# Designing a minibinder against a DUF2786 domain

A binder for this site has to cover a mixed surface: helices with hydrophobic patches, exposed strand edges whose backbone can form hydrogen bonds, and scattered charged side chains. The problem is deciding where to pair a charge and where to bury a nonpolar group. The target is a DUF2786 domain-containing protein from Alphaproteobacteria, and the binder has 89 residues.

Target sequence: MDKKIIDKIRKCLALARSGNENEAASALAKARELMDAHGVRERDLELADIEEATARAGRAKRPPLWETVLSNTVCKALQVTCFLDESGDRTFVGRGASAEVASYAFAVLFRKLKTARAAYITAHLKRCKPARKRARADAFCEAWAAAVYVKIQSLFPDQHEDEVVARYIAQRHPTLVPVGCRRSSAQGAAAGRDRLRGVVAGRDVDLNAGLEGDTVQPLALT

Starting binder: MEIKVFENEEELEEFLKREGFEVFDPVELPPEEGFITPSFLPDPDEGRILGIFQAENENGDYIFVAFKPKDSDKLYVLIFKLDKLKRRK

Structure prediction before any mutation:
Amino acid sequence: MDKKIIDKIRKCLALARSGNENEAASALAKARELMDAHGVRERDLELADIEEATARAGRAKRPPLWETVLSNTVCKALQVTCFLDESGDRTFVGRGASAEVASYAFAVLFRKLKTARAAYITAHLKRCKPARKRARADAFCEAWAAAVYVKIQSLFPDQHEDEVVARYIAQRHPTLVPVGCRRSSAQGAAAGRDRLRGVVAGRDVDLNAGLEGDTVQPLALT
Amino acid sequence: MEIKVFENEEELEEFLKREGFEVFDPVELPPEEGFITPSFLPDPDEGRILGIFQAENENGDYIFVAFKPKDSDKLYVLIFKLDKLKRRK
């Protein structure tokens, strides 16, 4: 689909809404003429409003489950869809500014959890051997992310999948394939304490202002 | 999100087995710690979250939240299905 033609059609439609009656009628006729000539349907114009924004992620081949819970949180809150790009970073797809806001919200959550993880390791896991330290830290992070997910879901009731975003992704990214996540293998009473501490810490996270549009420019975009 | 209501914990355990869920280290919140009330229920300040746990079955990954409304003997369970993760090749 030719971007220049889409842009021209959208400009005509905008003039049709904001012009005087004669100007509006002429602009609408021109828009319909261009749509007919180039095979552009109104559904195709909907796709032009879809944007992508990518946030730096952990880039593991099998990302940790807690990272995916964070991206799910953002996706549900902002009605965007997320996939991993070739680098393992997270690309958000949504209408208008939603993708950019989502990438920022994810970056904030990701940084907060990584900071909480490091602090938790120092406070409680310093003497654990590397494999056990990772598993128990992941248990803490999974519970933290789950608590944030639940809190955000309660503030932003479930909405149906956005059909336009789904069509955009199917057309623009036909080679997406499923990928699995890495889970904590930690079990037992110690892991139960890790998860309880995770829930308590994640429960206190406040992201409402950031998700509601109090946006700071994403770090990676400059 | 789905909401299911169970008469007790035994019914929840039966449901989890019937649906093939593998549950990962459930978190039970002490009474003094469980104050996250879901806002999408009628009168959201009228209940307590009793626990949050993650589960997996053949359909994917889920987050479960068990809570008890005020003045109810029943166990309410919020069921959140996570989107399947995809990667661009």
């Amino acid at each position: 689909m030719d971007k220049k033609i889409i842009d021209k059609i959208r400009k005509c439609l905008a003039l049709a809404r904001s012009g005087n009656e004669n100007e509006a009628a002429s602009a609408l006729a021109k828009a319909r003429e261009l749509m007919d000539a180039h095979g552009v349907r109104e559904r195709d114009l909907e796709l032009a409003d879809i944007e992508e924004a990518t946030a730096r992620a952990g880039r593991a081949k099998r990302p940790p489950l807690w990272e995916t819970v964070l991206s799910n949180t953002v996706c549900k809150a902002l009605q965007v869809t997320c996939f991993l790009d070739e680098s393992g970073d997270r690309t958000f797809v949504g209408r208008g500014a939603s993708a950019e806001v989502a990438s920022y919200a994810f970056a904030v959550l990701f940084r907060k959890l990584k900071t909480a993880r490091a602090a938790y390791i120092t406070a409680h896991l310093k003497r654990c051997k590397p494999a056990r330290k990772r598993a128990r830290a992941d248990a803490f992070c999974e519970a933290w992310a789950a608590a944030v997910y639940v809190k955000i879901q309660s503030l932003f009731p479930d909405q149906h999948e956005d059909e336009v975003v789904a069509r955009y992704i199917a057309q623009r990214h036909p080679t997406l394939v499923p990928v699995g996540c890495r889970r904590s293998s930690a079990q037992g009473a110690a892991a139960g304490r890790d998860r309880l501490r995770g829930v308590v810490a994640g429960r206190d996270v406040d992201l409402n202002a950031g998700l509601e549009g109090d946006t700071v420019q994403p770090l990676a975009l400059t | 999100m789905e909401i299911k209501v169970f008469e007790n914990e035994e019914e929840l355990e039966e449901f989890l087995k019937r649906e093939g869920f593998e549950v990962f280290d459930p978190v039970e919140l002490p009474p003094e710690e469980g104050f996250i009330t879901p806002s999408f229920l009628p009168d959201p300040d009228e209940g307590r979250i009793l626990g949050i746990f993650q589960a997996e079955n053949e359909n994917g990954d889920y987050i479960f939240v068990a809570f008890k409304p005020k003045d109810s003997d029943k166990l309410y369970v919020l069921i959140f299905k996570l989107d399947k993760l995809k990667r661009r090749k």

Every structure and outcome here comes from a prediction model, with nothing measured in the lab. Each round swaps binder residues in the parent sequence, the best design so far, and is judged against it.

## 1. What does F35D/R87N do to the starting design?

Result: The variant is far less likely to bind, by the model, and is dropped. In the parent, loop residue F35 only grazes target R203, while R87, on the binder's last strand, lies against target L84 and V179 and hydrogen-bonds to the backbone of V177 and E86. The variant cannot be placed reliably, so its contacts are unknown. Short polar side chains may suit these spots poorly, but neither swap can be blamed alone.

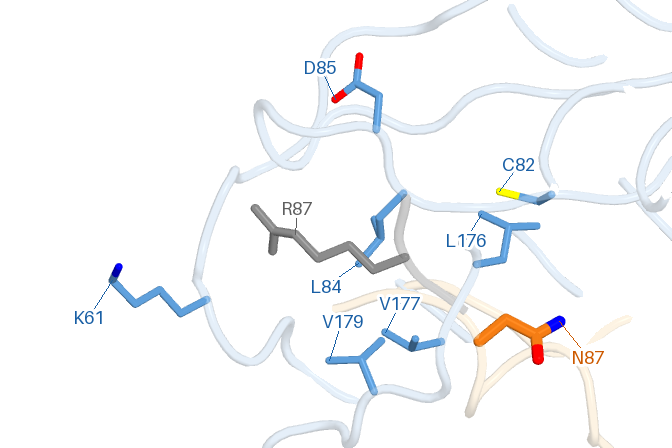
R87N, with the variant laid onto the earlier pose near target L84, V177 and V179; the old side chain is gray, the new one orange and the target blue. Dashes in these pictures mark polar contacts in a single prediction; a bond that most other predictions lack is treated as absent in the text.

## 2. How does K86L/R88I fare?

Result: It ranks better and becomes the parent sequence. Both positions are on the last strand and keep their backbone hydrogen bonds to target L84. L86 touches target L176 and P178, where lysine touched L176 and V177. I88 stays against target F83, D85 and E86, giving up arginine's salt bridge to E86 and its contacts with H173 and L176. Binder K89 gains a backbone bond to target T175. Nonpolar side chains plausibly suit this largely hydrophobic stretch, though the two swaps are not tested separately.

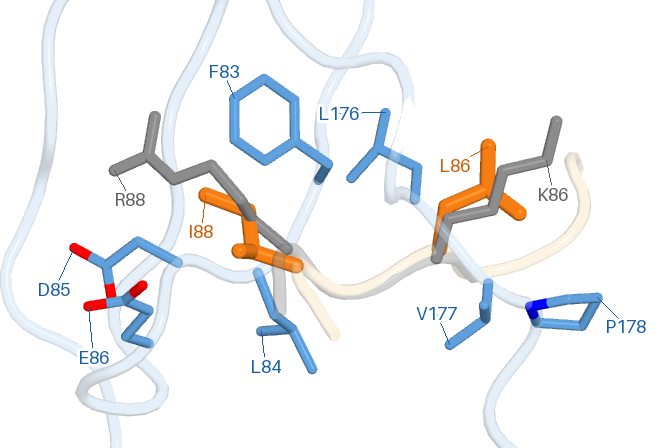
K86L/R88I beside target F83, L84, D85, E86, L176 and P178.

## 3. What happens with D83Q?

Result: The ranking holds level, and the parent stays. In the loop before the last strand, D83 forms a salt bridge with target K76. Glutamine loses it, but touches target C75, hydrogen-bonds to the backbone of target V80 and keeps its own backbone bond to N72. The new contacts may offset the lost charge pair.

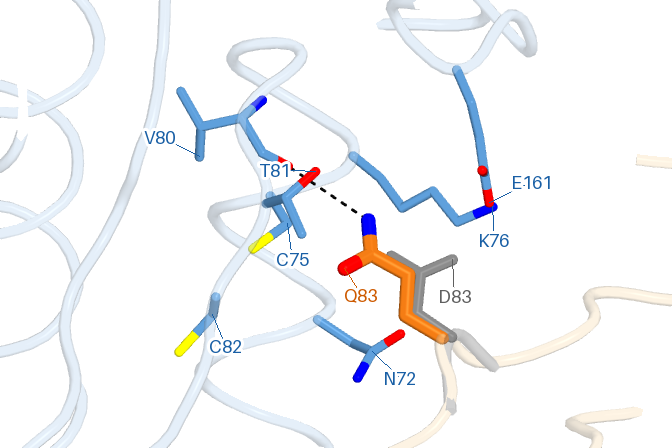
D83Q near target N72, C75, K76 and V80.

## 4. What is the effect of D61Y?

Result: By the model, this design is more likely to bind, so it is carried forward. On the binder's fourth strand, D61 offered only a salt bridge to target R183. Tyrosine rests against target L65, C181 and R183 and hydrogen-bonds to the C181 backbone. Meanwhile binder E22 picks up a salt bridge to R183. The ring probably helps by covering nonpolar surface while other acids satisfy the arginine.

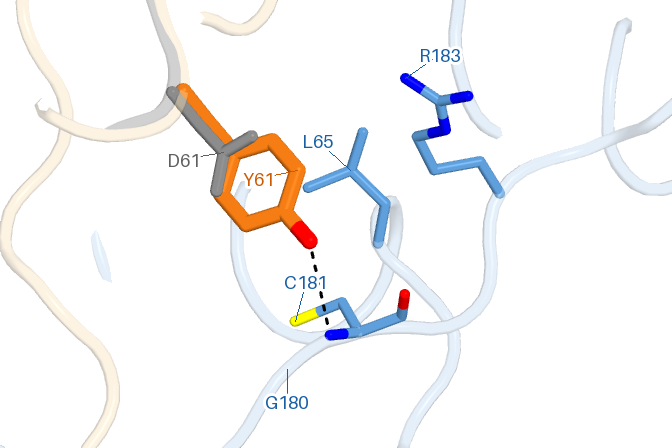
D61Y among target L65, C181 and R183.

## 5. Where does D83E/L86T rank?

Result: It comes out about even with the parent and is not kept. E83 preserves the salt bridge to target K76, as a longer acid can. The smaller T86 retains the backbone bond to target L84 and touches V177, but lets go of L176 and P178. Binder K89 also leaves target T175. These peripheral contacts appear dispensable here.

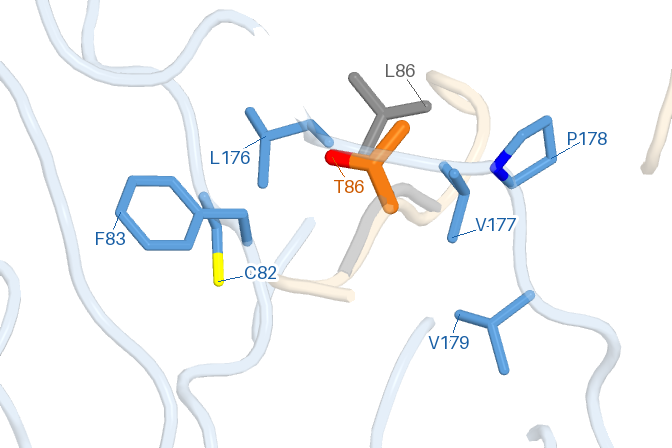
L86T near target L176, V177 and P178.

## 6. What comes of S39N/I88W?

Result: The model sees no real difference, and the parent stands. Loop residue S39 hydrogen-bonds to the backbone of target S154, whereas asparagine only brushes that residue. W88 keeps isoleucine's contacts and reaches target L176, while binder K89 loses its hold on T175. There is evidently room for a large ring at 88, but the pair brings no net gain.

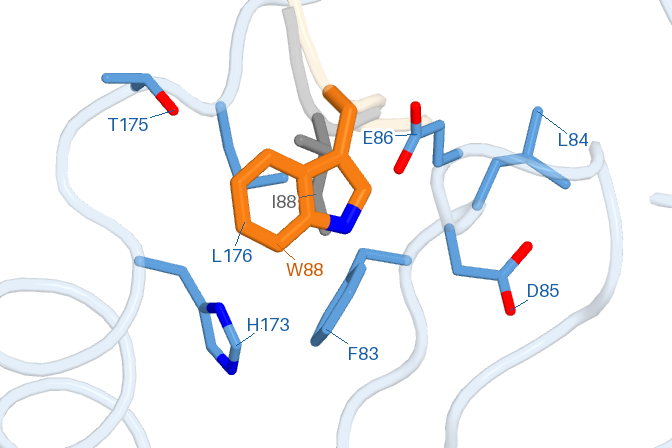
W88 from the I88W swap, beside target F83, D85, E86 and L176.

## 7. How does L85A/L86F compare?

Result: The two designs rank alike, so neither swap is kept. Alanine at loop position 85 gives up leucine's packing against target P63, L84 and V179, yet retains the backbone bond to V179. F86 touches target V177 and P178 and still bonds to the L84 backbone. Backbone pairing may matter more here than the exact side chains.

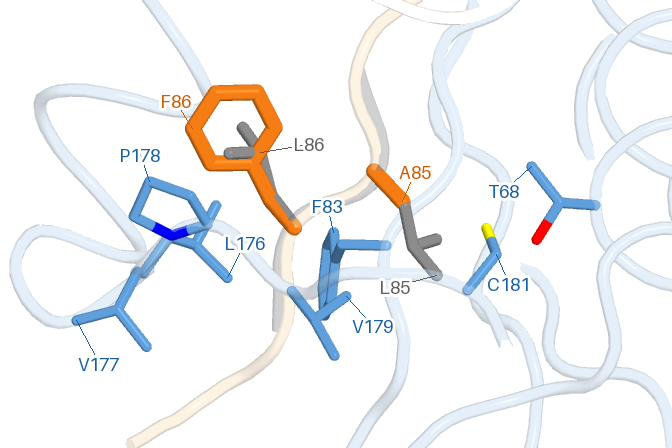
L85A/L86F near target F83, V177, P178 and V179.

## 8. What does I88L do?

Result: The ranking is essentially unmoved, and isoleucine stays. Leucine keeps the contacts with target F83, D85 and E86 and adds H173 and L176, but binder K89 separates from target T175. Along with round 6, this suggests that position 88 accepts several hydrophobic shapes.

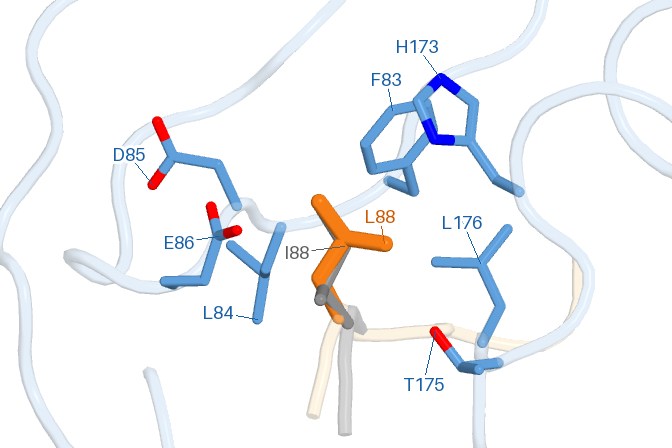
I88L beside target F83, D85, E86, H173 and L176.

## 9. How does the model respond to E33D?

Result: The variant is about as likely to bind, by the model, and is set aside. Loop residue E33 has a salt bridge and a backbone hydrogen bond to target R203. The shorter aspartate makes no lasting contact with the target, so this charge pair seems to contribute little.

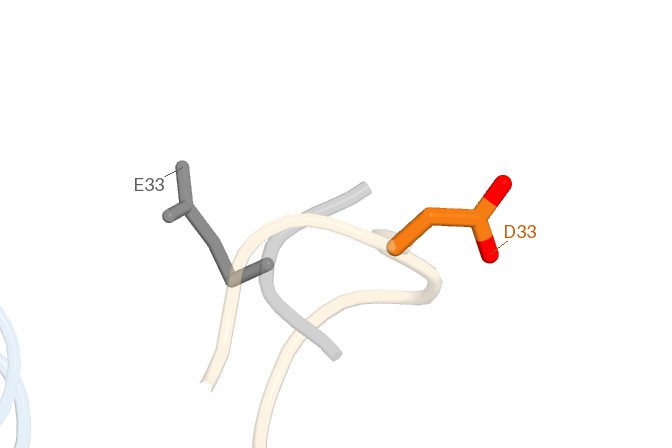
E33D, with the old binder laid onto the new pose and no target residue close enough to draw.

## 10. What follows from F40M?

Result: It ties with the parent, which remains in place. Loop residue F40 lies against target S154, and the flexible methionine also reaches Q153 and P157. Touching more residues at this helix end does not in itself improve the prediction.

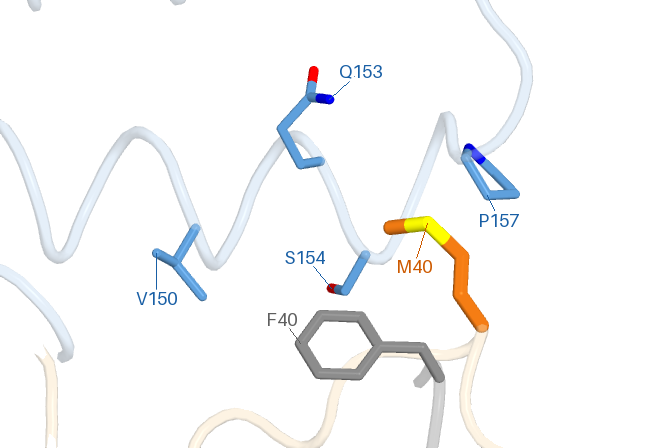
F40M near target Q153, S154 and P157.

## 11. How does E33W/L86N turn out?

Result: There is no clear change in rank, and the pair is left behind. W33 trades the bonds to target R203 for nonpolar contact with V199 and V200. N86 keeps the backbone bond to target L84 and touches L176 and V177, though no longer P178. As with threonine, a polar residue seems tolerable at 86, unless the partner swap masks a cost.

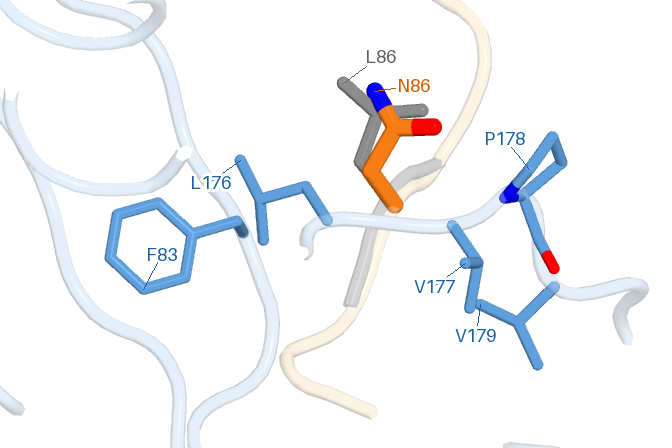
L86N near target L176, V177 and P178.

## 12. Where does E56D land?

Result: It lands level with the parent and is not adopted. On the binder's third strand, either acid forms a salt bridge with target R183, although binder Y61 loses its contact with that arginine in the variant. A long, flexible arginine can probably meet either length of acid.

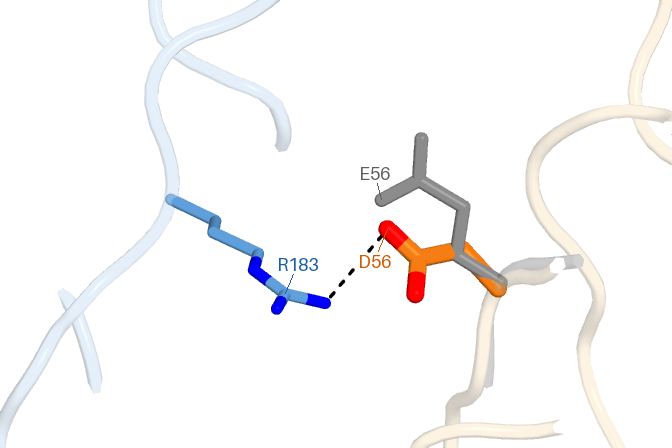
E56D beside target R183.

## 13. What does the model make of F80Y?

Result: The tyrosine version ranks better and takes over as the parent sequence. On the binder's fifth strand, both rings lie against target Y149 and Q153. Elsewhere, binder K84 gains contact with target P178, and binder R87 bonds to the K61 backbone. The hydroxyl may suit this partly polar surface, but it shows no hydrogen bond to the target, and the contacts do not clearly explain the gain.

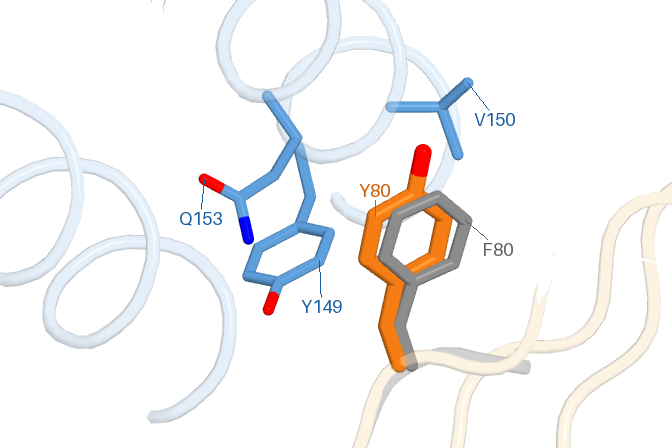
F80Y against target Y149, V150 and Q153.

## 14. What happens with L29V/L86I?

Result: Binding becomes less likely, by the model, and both swaps are discarded. Loop residue L29 lightly touches target L196 and V199, and the shorter valine loses that touch. I86 keeps the backbone bond to target L84 and contacts F83 and V177, but drops L176 and P178. Since threonine lost those same two contacts without harm, L29V may be the costlier swap, though it is never tried alone.

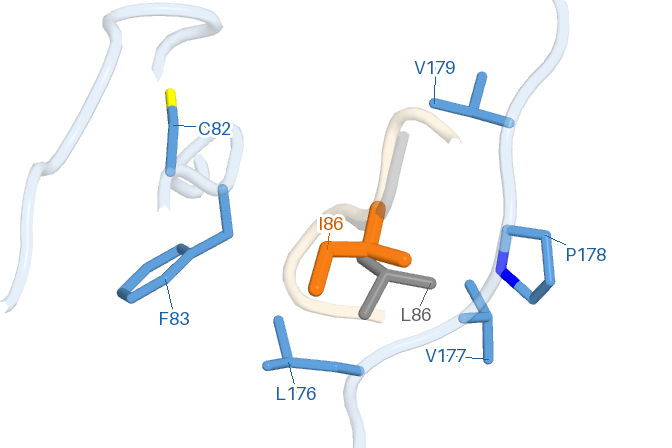
L86I near target F83, L176, V177 and P178.

## 15. How does D25S/R87L perform?

Result: This pair ranks better and is carried forward. On the second strand, D25 forms a salt bridge with target R195 but sits close to the like charge of E142. Serine hydrogen-bonds to R195 without that repulsion. L87 keeps the packing on target L84 and V179 and the backbone bond to V177, and now rests against K61 instead of bonding to its backbone. Binder F35 also settles onto target A147 and V150. Relief of repulsion and a better nonpolar fit could both contribute, and their shares are unknown.

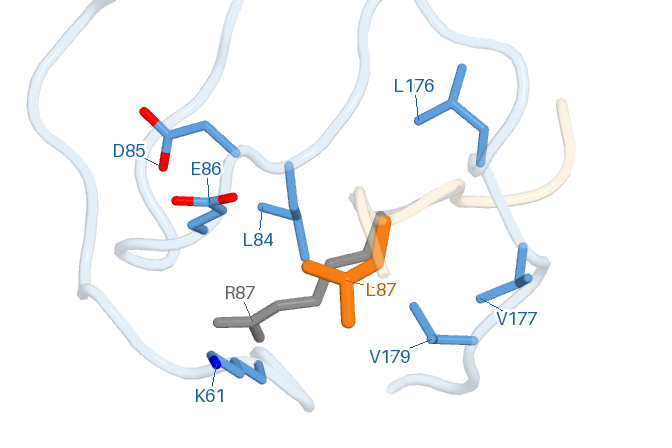
R87L among target K61, L84, V177 and V179.

## 16. What is the outcome of Y80L?

Result: Leucine ranks worse, so tyrosine stays. L80 still touches target Y149 and Q153 and adds V150, but binder F35 loses target A147 and V199, and binder G34 loses its backbone bond to R203. An aromatic ring at 80 may help seat the binder so that this loop meets the helices.

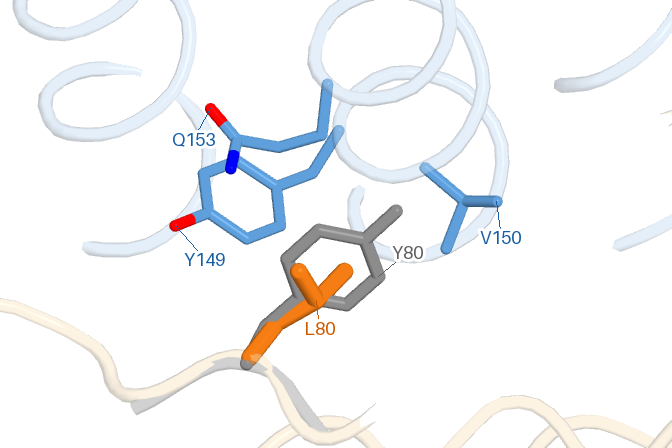
Y80L against target Y149, V150 and Q153.

## What does this target want from a binder?

The best design comes from round 15 and carries D25S/D61Y/F80Y/K86L/R87L/R88I. It ranks far better than the start, with a confidently predicted interface.

Final binder: MEIKVFENEEELEEFLKREGFEVFSPVELPPEEGFITPSFLPDPDEGRILGIFQAENENGYYIFVAFKPKDSDKLYVLIYKLDKLLLIK

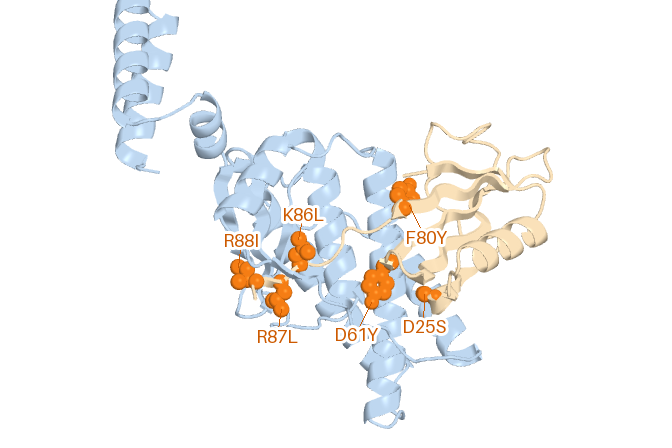
The final complex, with the target pale blue, the binder pale orange and the side chains that differ from the start as orange spheres.

The predictions favor a binder whose residues 85 to 89 pair through their backbone with target L84, T175, V177 and V179. Nonpolar side chains at 86 to 88 serve well, though 86 and 88 accept varied shapes.

The clearest single preferences are tyrosine at binder 61, covering target L65 and C181, and tyrosine at 80, against target Y149 and Q153. Binder V27, F35, I63, V65 and L82 supply further hydrophobic contact with the helices, although none is tested alone.

Among charges, the favored design keeps binder E22 and E56 beside target R183 and puts neutral serine at 25, between target R195 and E142. The salt bridges from binder 33 and 83 appear optional.

The predictions argue against leucine at 80, against L29V combined with L86I, and most strongly against the short polar pair F35D/R87N.